# Nanobody mutations against a Porphyromonas ribonuclease P protein

A helix phenylalanine, in a site rich in lysines and arginines, marked the face of the Porphyromonas ribonuclease P protein component on which this nanobody was modelled. Nothing was measured experimentally: both the structures and the binding effects were computed.

Target sequence: MSKATFPKSQRLYLNSHKERVFSSRTGFVAYPFKVVYACGKEVDMLAPVELLVSVPKKRLKHAVDRNLVKRRTKEAYRLHKNELLAQAEKSFGLLVAFLYIGDGISSYSAIEQGVKKALRKLTEVCRSLERKEETE

Starting nanobody: QVQLQESGGGLVQPGGSLRLSCAASGSTDFIYIMGWYRQAPGKQRELVAAIDEDGTPKYADSVKGRFTISRDNAKNTVYLQMNSLKPEDTAVYYCTAYDVLYFEDYWGQGTQVTVSS

Here is the predicted structure of the unmutated complex.
């Protein structure tokens, strides 16, 4: 369980990759997150999906609270990511940021539901990209 | 809703220095990029420098080595240190911010920089 990991290759940390995702102007809401994403086409992807979780200081002032939300989010991601990863591997991959927009510290259950919704929508994005590639 | 307030413009001799500041206020939780554009009389507005939330800068070729952009995320403020100023740096300098929550670009009112020979 402690070694069921969110490895560094699946983390969005390279500046060029962050720039790609944040300049995409593409996203949706899966409360308590705003999800911003970009297609990994022509990107040297570290993994089929690279994920960043962002919790701003103005939203939660105390670092312990921000880290709690990040840990809950990463745990939910670890548990539910496999279908998205499989689908992204068939496509160009995805660069993804989860931006926390919750009011206060969301419960694990609320975070998990948001993560599951985000992953379902991102999986559909990957299927849509695969369909466009096949018709061209 | 983000408001940008520039300061630090003015008149300076060639070779001199100025430091521009721009403070963002309002809904600033998700400002990803802040930066500076400039517009000289009769010319198109051009990027001068930009800096992301991690402090990674970008510069126009014309200012590399002379200008330095920096950012204080706690204050939502961006700075442009302008050294070795030349007459061709004369322009109105506009602060900009890009918000990733709403995918919106915001602009300041501009501050005049004049480098007189």
């Amino acid at each position: 369980m402690s070694k069921a990991t969110f490895p560094k290759s699946q983390r969005l940390y390279l500046n060029s990759h962050k720039e790609r995702v944040f300049s995409s102007r593409t996203g949706f809401v899966a409360y308590p997150f705003k999800v911003v994403y970009a297609c990994g086409k022509e990107v040297d992807m570290l993994a089929p999906v690279e994920l960043l979780v962002s919790v701003p200081k103005k939203r939660l002032k105390h670092a312990v609270d921000r880290n709690l939300v990040k840990r809950r989010t990463k745990e939910a991601y670890r548990l539910h990511k496999n279908e998205l990863l499989a689908q992204a591997e068939k496509s160009f991959g995805l660069l993804v940021a989860f931006l926390y927009i919750g009011d206060g510290i969301s419960s694990y259950s609320a975070i998990e539901q948001g993560v599951k919704k985000a992953l379902r929508k991102l999986t559909e994005v990957c299927r849509s990209l695969e369909r466009k590639e096949e018709t061209e | 809703q983000v408001q940008l307030q520039e300061s630090g413009g003015g008149l300076v001799q060639p070779g001199g220095s100025l430091r521009l500041s721009c403070a963002a206020s309002g809904s600033t939780d998700f400002i990803y990029i802040m930066g500076w554009y400039r517009q000289a009389p009769g010319k198109q507005r051009e990027l001068v420098a930009a800096i992301d939330e991690d402090g990674t800068p970008k510069y126009a070729d014309s200012v590399k080595g002379r200008f330095t952009i920096s950012r204080d995320n706690a204050k939502n403020t961006v700075y442009l240190q302008m050294n070795s100023l030349k007459p061709e740096d004369t322009a109105v300098y506009y602060c900009t911010a890009y918000d990733v929550l709403y995918f919106e670009d915001y602009w300041g009112q501009g501050t005049q920089v004049t480098v007189s020979s």

Residues were numbered sequentially along each chain. Initially, the binder's CDR1 lay by target P56, K58 and R59, its CDR2 faced helix residues N15, K18 and E19, and its CDR3 covered R25 and the strand bearing K34 and V36. That phenylalanine, target F22, met binder Y32, Y98 and V100.

## D54W

With D54W in CDR2, predicted affinity was higher, and the mutant became the incumbent. The aspartate had formed a salt bridge with target K18, whereas tryptophan lay against K18, F22 and L52. Burying this largely nonpolar surface probably outweighed an ion pair.

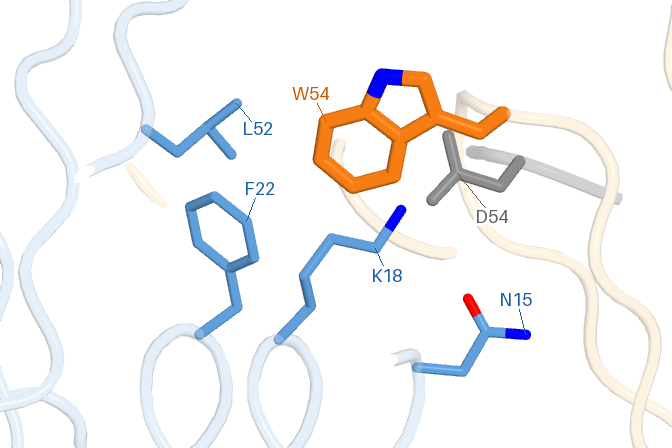
D54W is shown with the old side chain gray, the new one orange, and target N15, K18, F22 and L52 blue. In every panel, a dashed line is a polar contact in that particular model; the description keeps to bonds found in a majority of the models.

## W54H, Y98N and F103L

Combining W54H, Y98N and F103L made predicted affinity much lower. Three aromatics shrank, having between them covered the target from K18 and F22 across R25 to V36. The mutant could not be placed reliably, so no new contacts explained the loss.

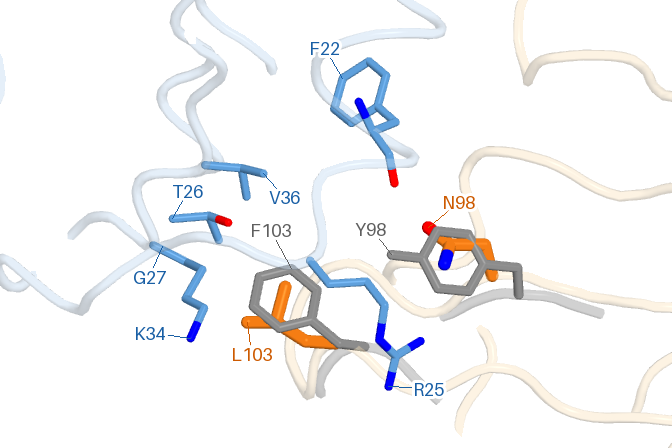
F103L and Y98N are shown near target F22, R25, K34 and V36.

## F30Q and Y32H

The CDR1 pair F30Q and Y32H had a negative predicted effect. Binder F30 had rested on target P56, L99 and I101, a greasy patch that polar glutamine only grazed. Histidine kept the tyrosine's contact with target F22, but binder Y98 lost its hydrogen bond to that residue's backbone.

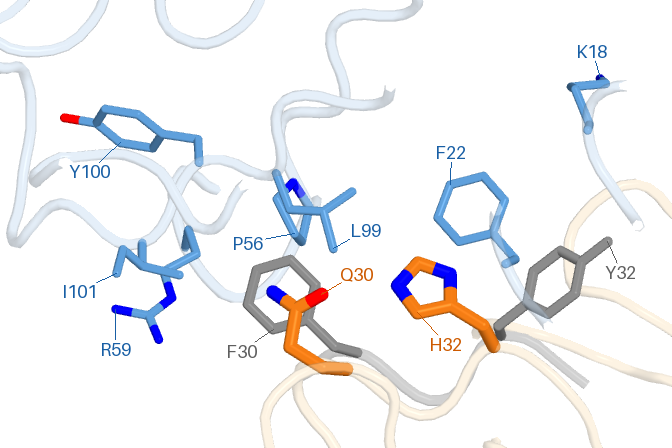
F30Q and Y32H appear with target F22, P56, L99 and I101.

## Y98H

Y98H alone lowered predicted affinity. This CDR3 tyrosine had leaned on target R25 and hydrogen-bonded to the F22 backbone, while histidine hardly reached either. The smaller, more polar ring presumably covered the arginine less well.

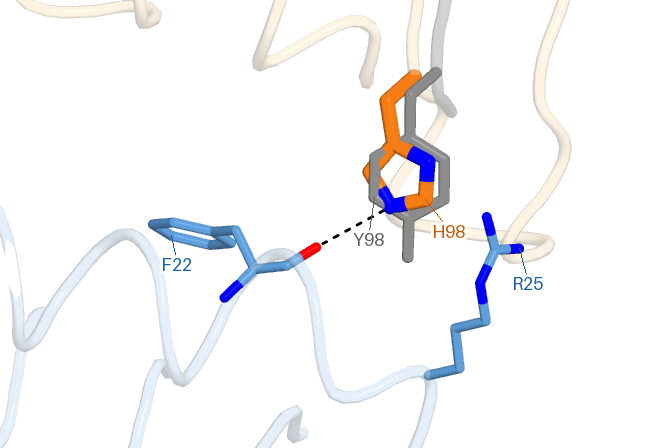
Y98H is drawn beside target F22 and R25.

## G55L, T56P and V100I

With G55L, T56P and V100I, the modelled interface improved greatly, and all three were kept. Leucine met target N15, K18 and E19, where glycine had made no lasting contact. Proline stayed against target N15 and may have stiffened CDR2. Isoleucine retained target L99 and exchanged F22 for V36.

CDR1 also resettled. Binder F30 left target P56 and L99 for R59, binder Y32 moved from target F22 to P56, and binder I31 gained a backbone hydrogen bond to target K58. No single mutation could be credited.

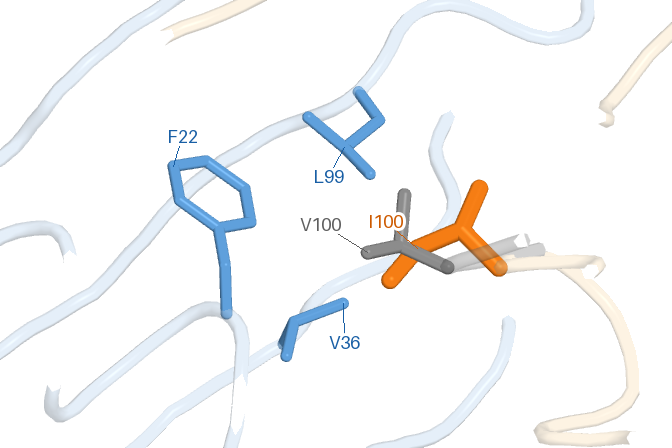
V100I is shown among target F22, V36 and L99.

## F30M, Y98F and F103L

The modelled interface deteriorated under F30M, Y98F and F103L. Methionine kept target I101 but lost R59, while F98 still lay on target R25. Leucine gave up target G27, V36 and a backbone hydrogen bond to R25, and binder D29 lost its salt bridge to target R59. Reduced coverage at binder positions 30 and 103 was a plausible cause.

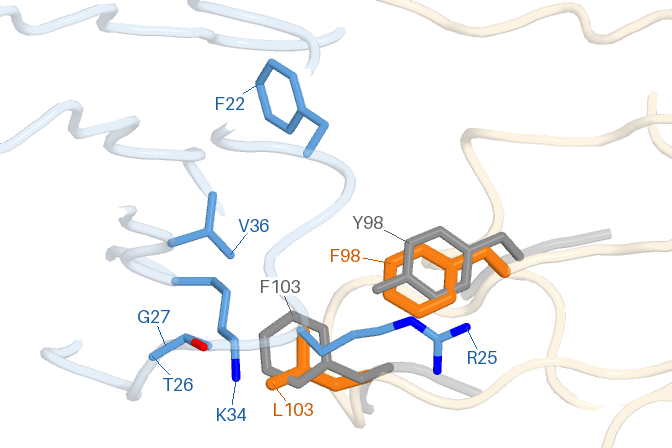
F103L and Y98F appear beside target R25, T26, G27, K34 and V36.

## I31Q, W54V and L101Y

For I31Q, W54V and L101Y, predicted affinity was far lower. In the incumbent, W54 covered target F22 and L99 and hydrogen-bonded to K18 and S54; valine kept only F22. Q31 lost the backbone hydrogen bond to target K58. Y101 preserved the leucine's contacts and added target V29, without rescuing the mutant.

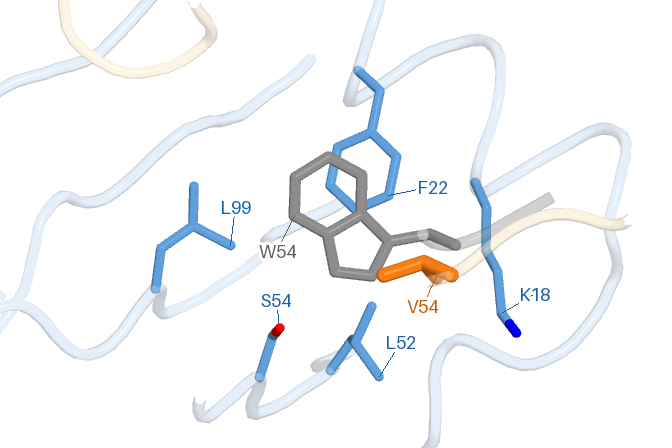
W54V is drawn with target K18, F22, S54 and L99.

## D52N and Y98F

D52N with Y98F had a positive predicted effect, giving a new incumbent. Binder position 52 made no stable target contact before or after, F98 lay on target R25 as tyrosine had, and binder D29 lost its salt bridge. The contacts did not explain the gain.

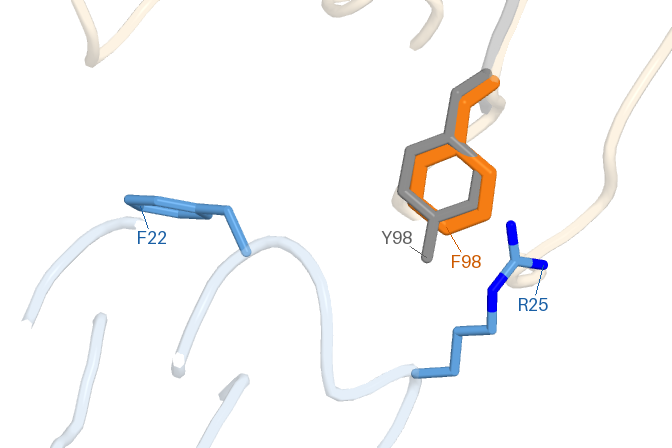
Y98F is shown next to target F22 and R25.

## W54F

Predicted affinity fell with W54F. Phenylalanine retained target F22, L99 and the backbone hydrogen bond to K18, but neither touched nor hydrogen-bonded to S54. Binder Y32 also left target K58, although binder D29 regained its salt bridge. The indole's extra reach and NH donor probably mattered.

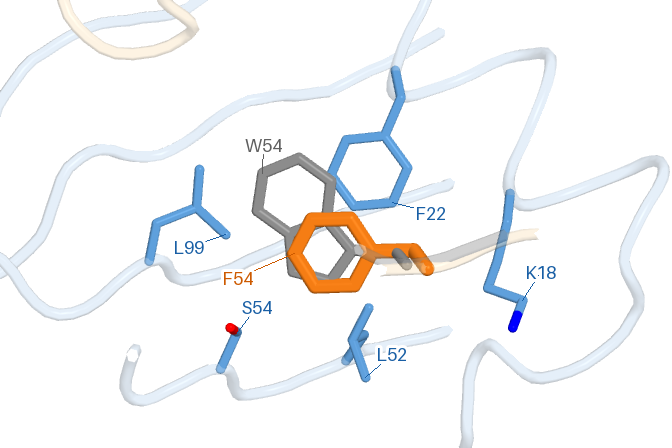
W54F appears among target K18, F22, S54 and L99.

## D29E, I100T and F103L

Together, D29E, I100T and F103L lowered predicted affinity. The longer glutamate formed a salt bridge with target R59, but threonine lost V36 and only brushed L99, and leucine lost R25 and V36. The ion pair apparently could not repay the looser CDR3 packing.

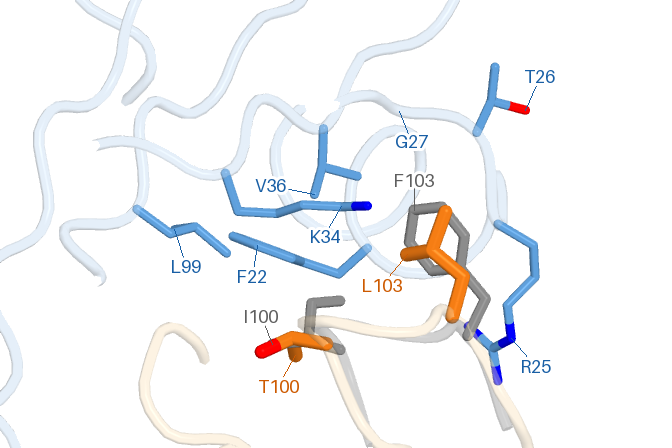
F103L and I100T are shown with target R25, K34, V36 and L99.

## Y32F, F98L and D105H

The predicted effect of Y32F, F98L and D105H was negative. F32 kept target P56 and K58, so suspicion fell on CDR3. Target R25 had been held by an aromatic ring and a salt bridge, and both replacements merely skimmed it. Binder I100 also slipped off target V36.

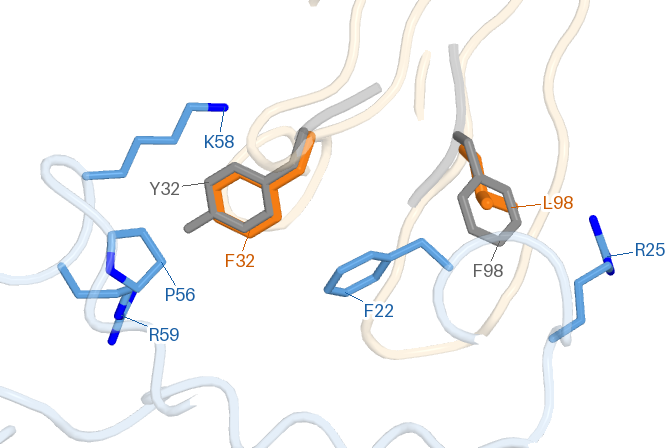
Y32F and F98L are drawn near target R25, P56 and K58.

## I31Q and W54V

With I31Q and W54V, the modelled interface deteriorated sharply. Glutamine touched target P56 but lost the backbone hydrogen bond to K58. Valine met target K18, F22 and L52 while losing S54 and L99. The pair was thus costly even without L101Y, though its members' shares remained unresolved.

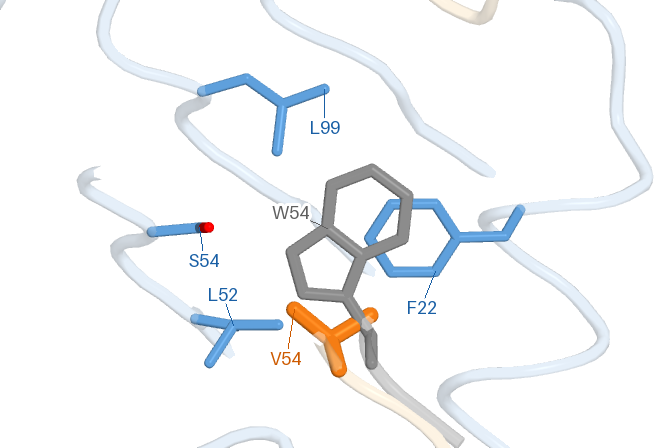
W54V is shown against target F22, L52, S54 and L99.

## E53F and L55K

E53F plus L55K gave much lower predicted affinity. Glutamate had only brushed target P56, and phenylalanine found no lasting partner. Lysine formed a salt bridge with target E19 but abandoned the leucine's contacts with N15 and K18. Binder T28 and I31 also lost their backbone hydrogen bonds to target K58, suggesting that the disturbance spread into CDR1.

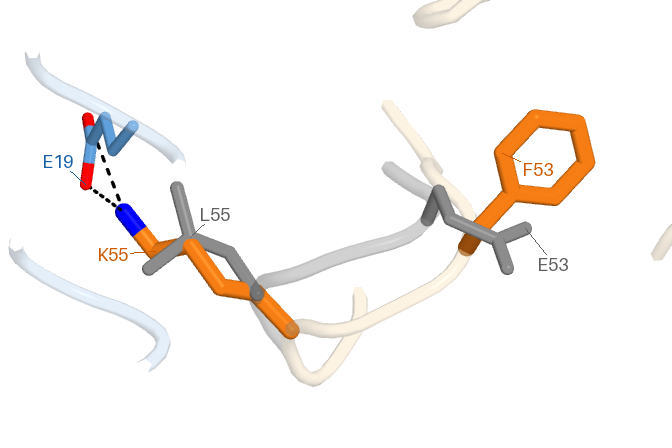
L55K and E53F appear with target E19, the old binder overlaid on the new pose.

## Y32W, E53R and I100T

Y32W, E53R and I100T had a strongly negative predicted effect. The nanobody shifted: W32 left target P56 and K58 for F22, and T100 left target V36 and L99 for that same residue, hydrogen-bonding to its backbone. R53 made no persistent contact. The new grip on the helix seemingly failed to replace what was lost.

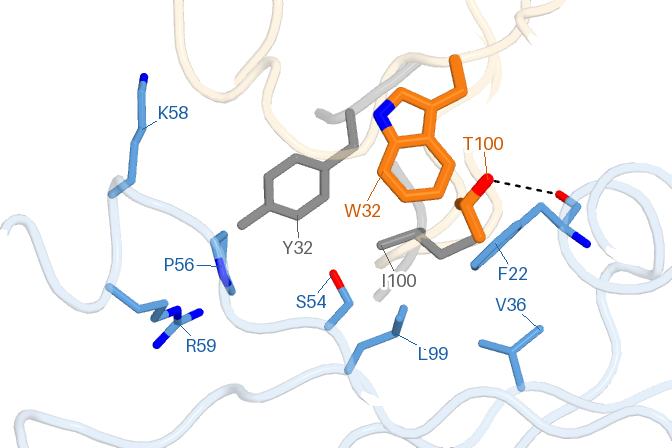
I100T and Y32W are shown with target F22, V36, P56, K58 and L99.

## L55G, F98K and I100T

Predicted affinity dropped steeply with L55G, F98K and I100T. Glycine surrendered nearly all the leucine's contact with the target helix, and threonine again traded target V36 and L99 for F22. Lysine failed to engage target R25, perhaps through charge repulsion. The backbone hydrogen bonds from CDR1 to target K58 also disappeared.

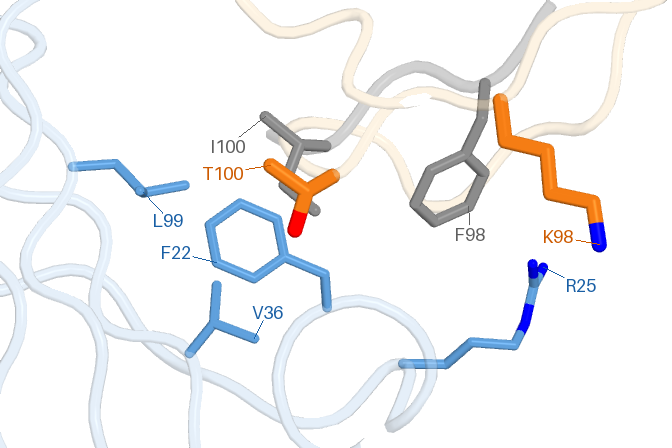
I100T and F98K are drawn beside target F22, R25, V36 and L99.

## D52N, D54W, G55L, T56P, Y98F and V100I together

The best design carried these six mutations. Its interface was confidently modelled, and its predicted affinity was far higher than the starting nanobody's.

Final nanobody: QVQLQESGGGLVQPGGSLRLSCAASGSTDFIYIMGWYRQAPGKQRELVAAINEWLPPKYADSVKGRFTISRDNAKNTVYLQMNSLKPEDTAVYYCTAFDILYFEDYWGQGTQVTVSS

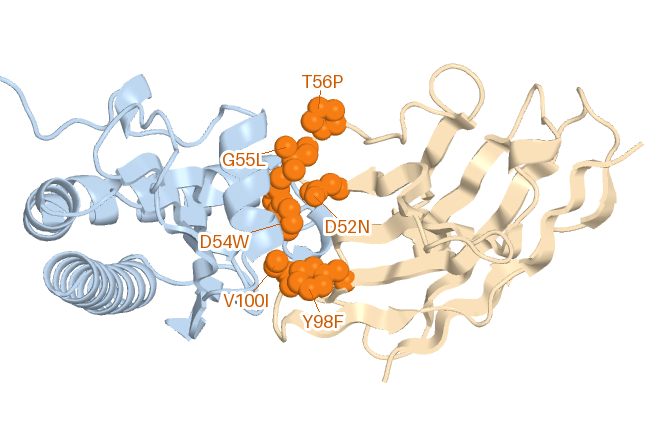
The whole complex is shown with the target pale blue, the binder pale orange and the mutated side chains as orange spheres.

The predictions favored broad nonpolar coverage despite the site's many charges. The clearest preference was tryptophan at binder position 54, spanning target F22 and L99 and hydrogen-bonding to S54. Binder L55 and P56 against the helix and I100 against the strands were favored as a group.

Target R25 was best served by a six-membered aromatic ring at binder position 98, alongside the acidic D105. Evidence from combined mutants also supported keeping phenylalanines at binder positions 30 and 103, and the CDR1 backbone hydrogen-bonded to target K58. The predictions disfavored smaller or more polar side chains at the packing positions, and salt bridges gained at the expense of packing.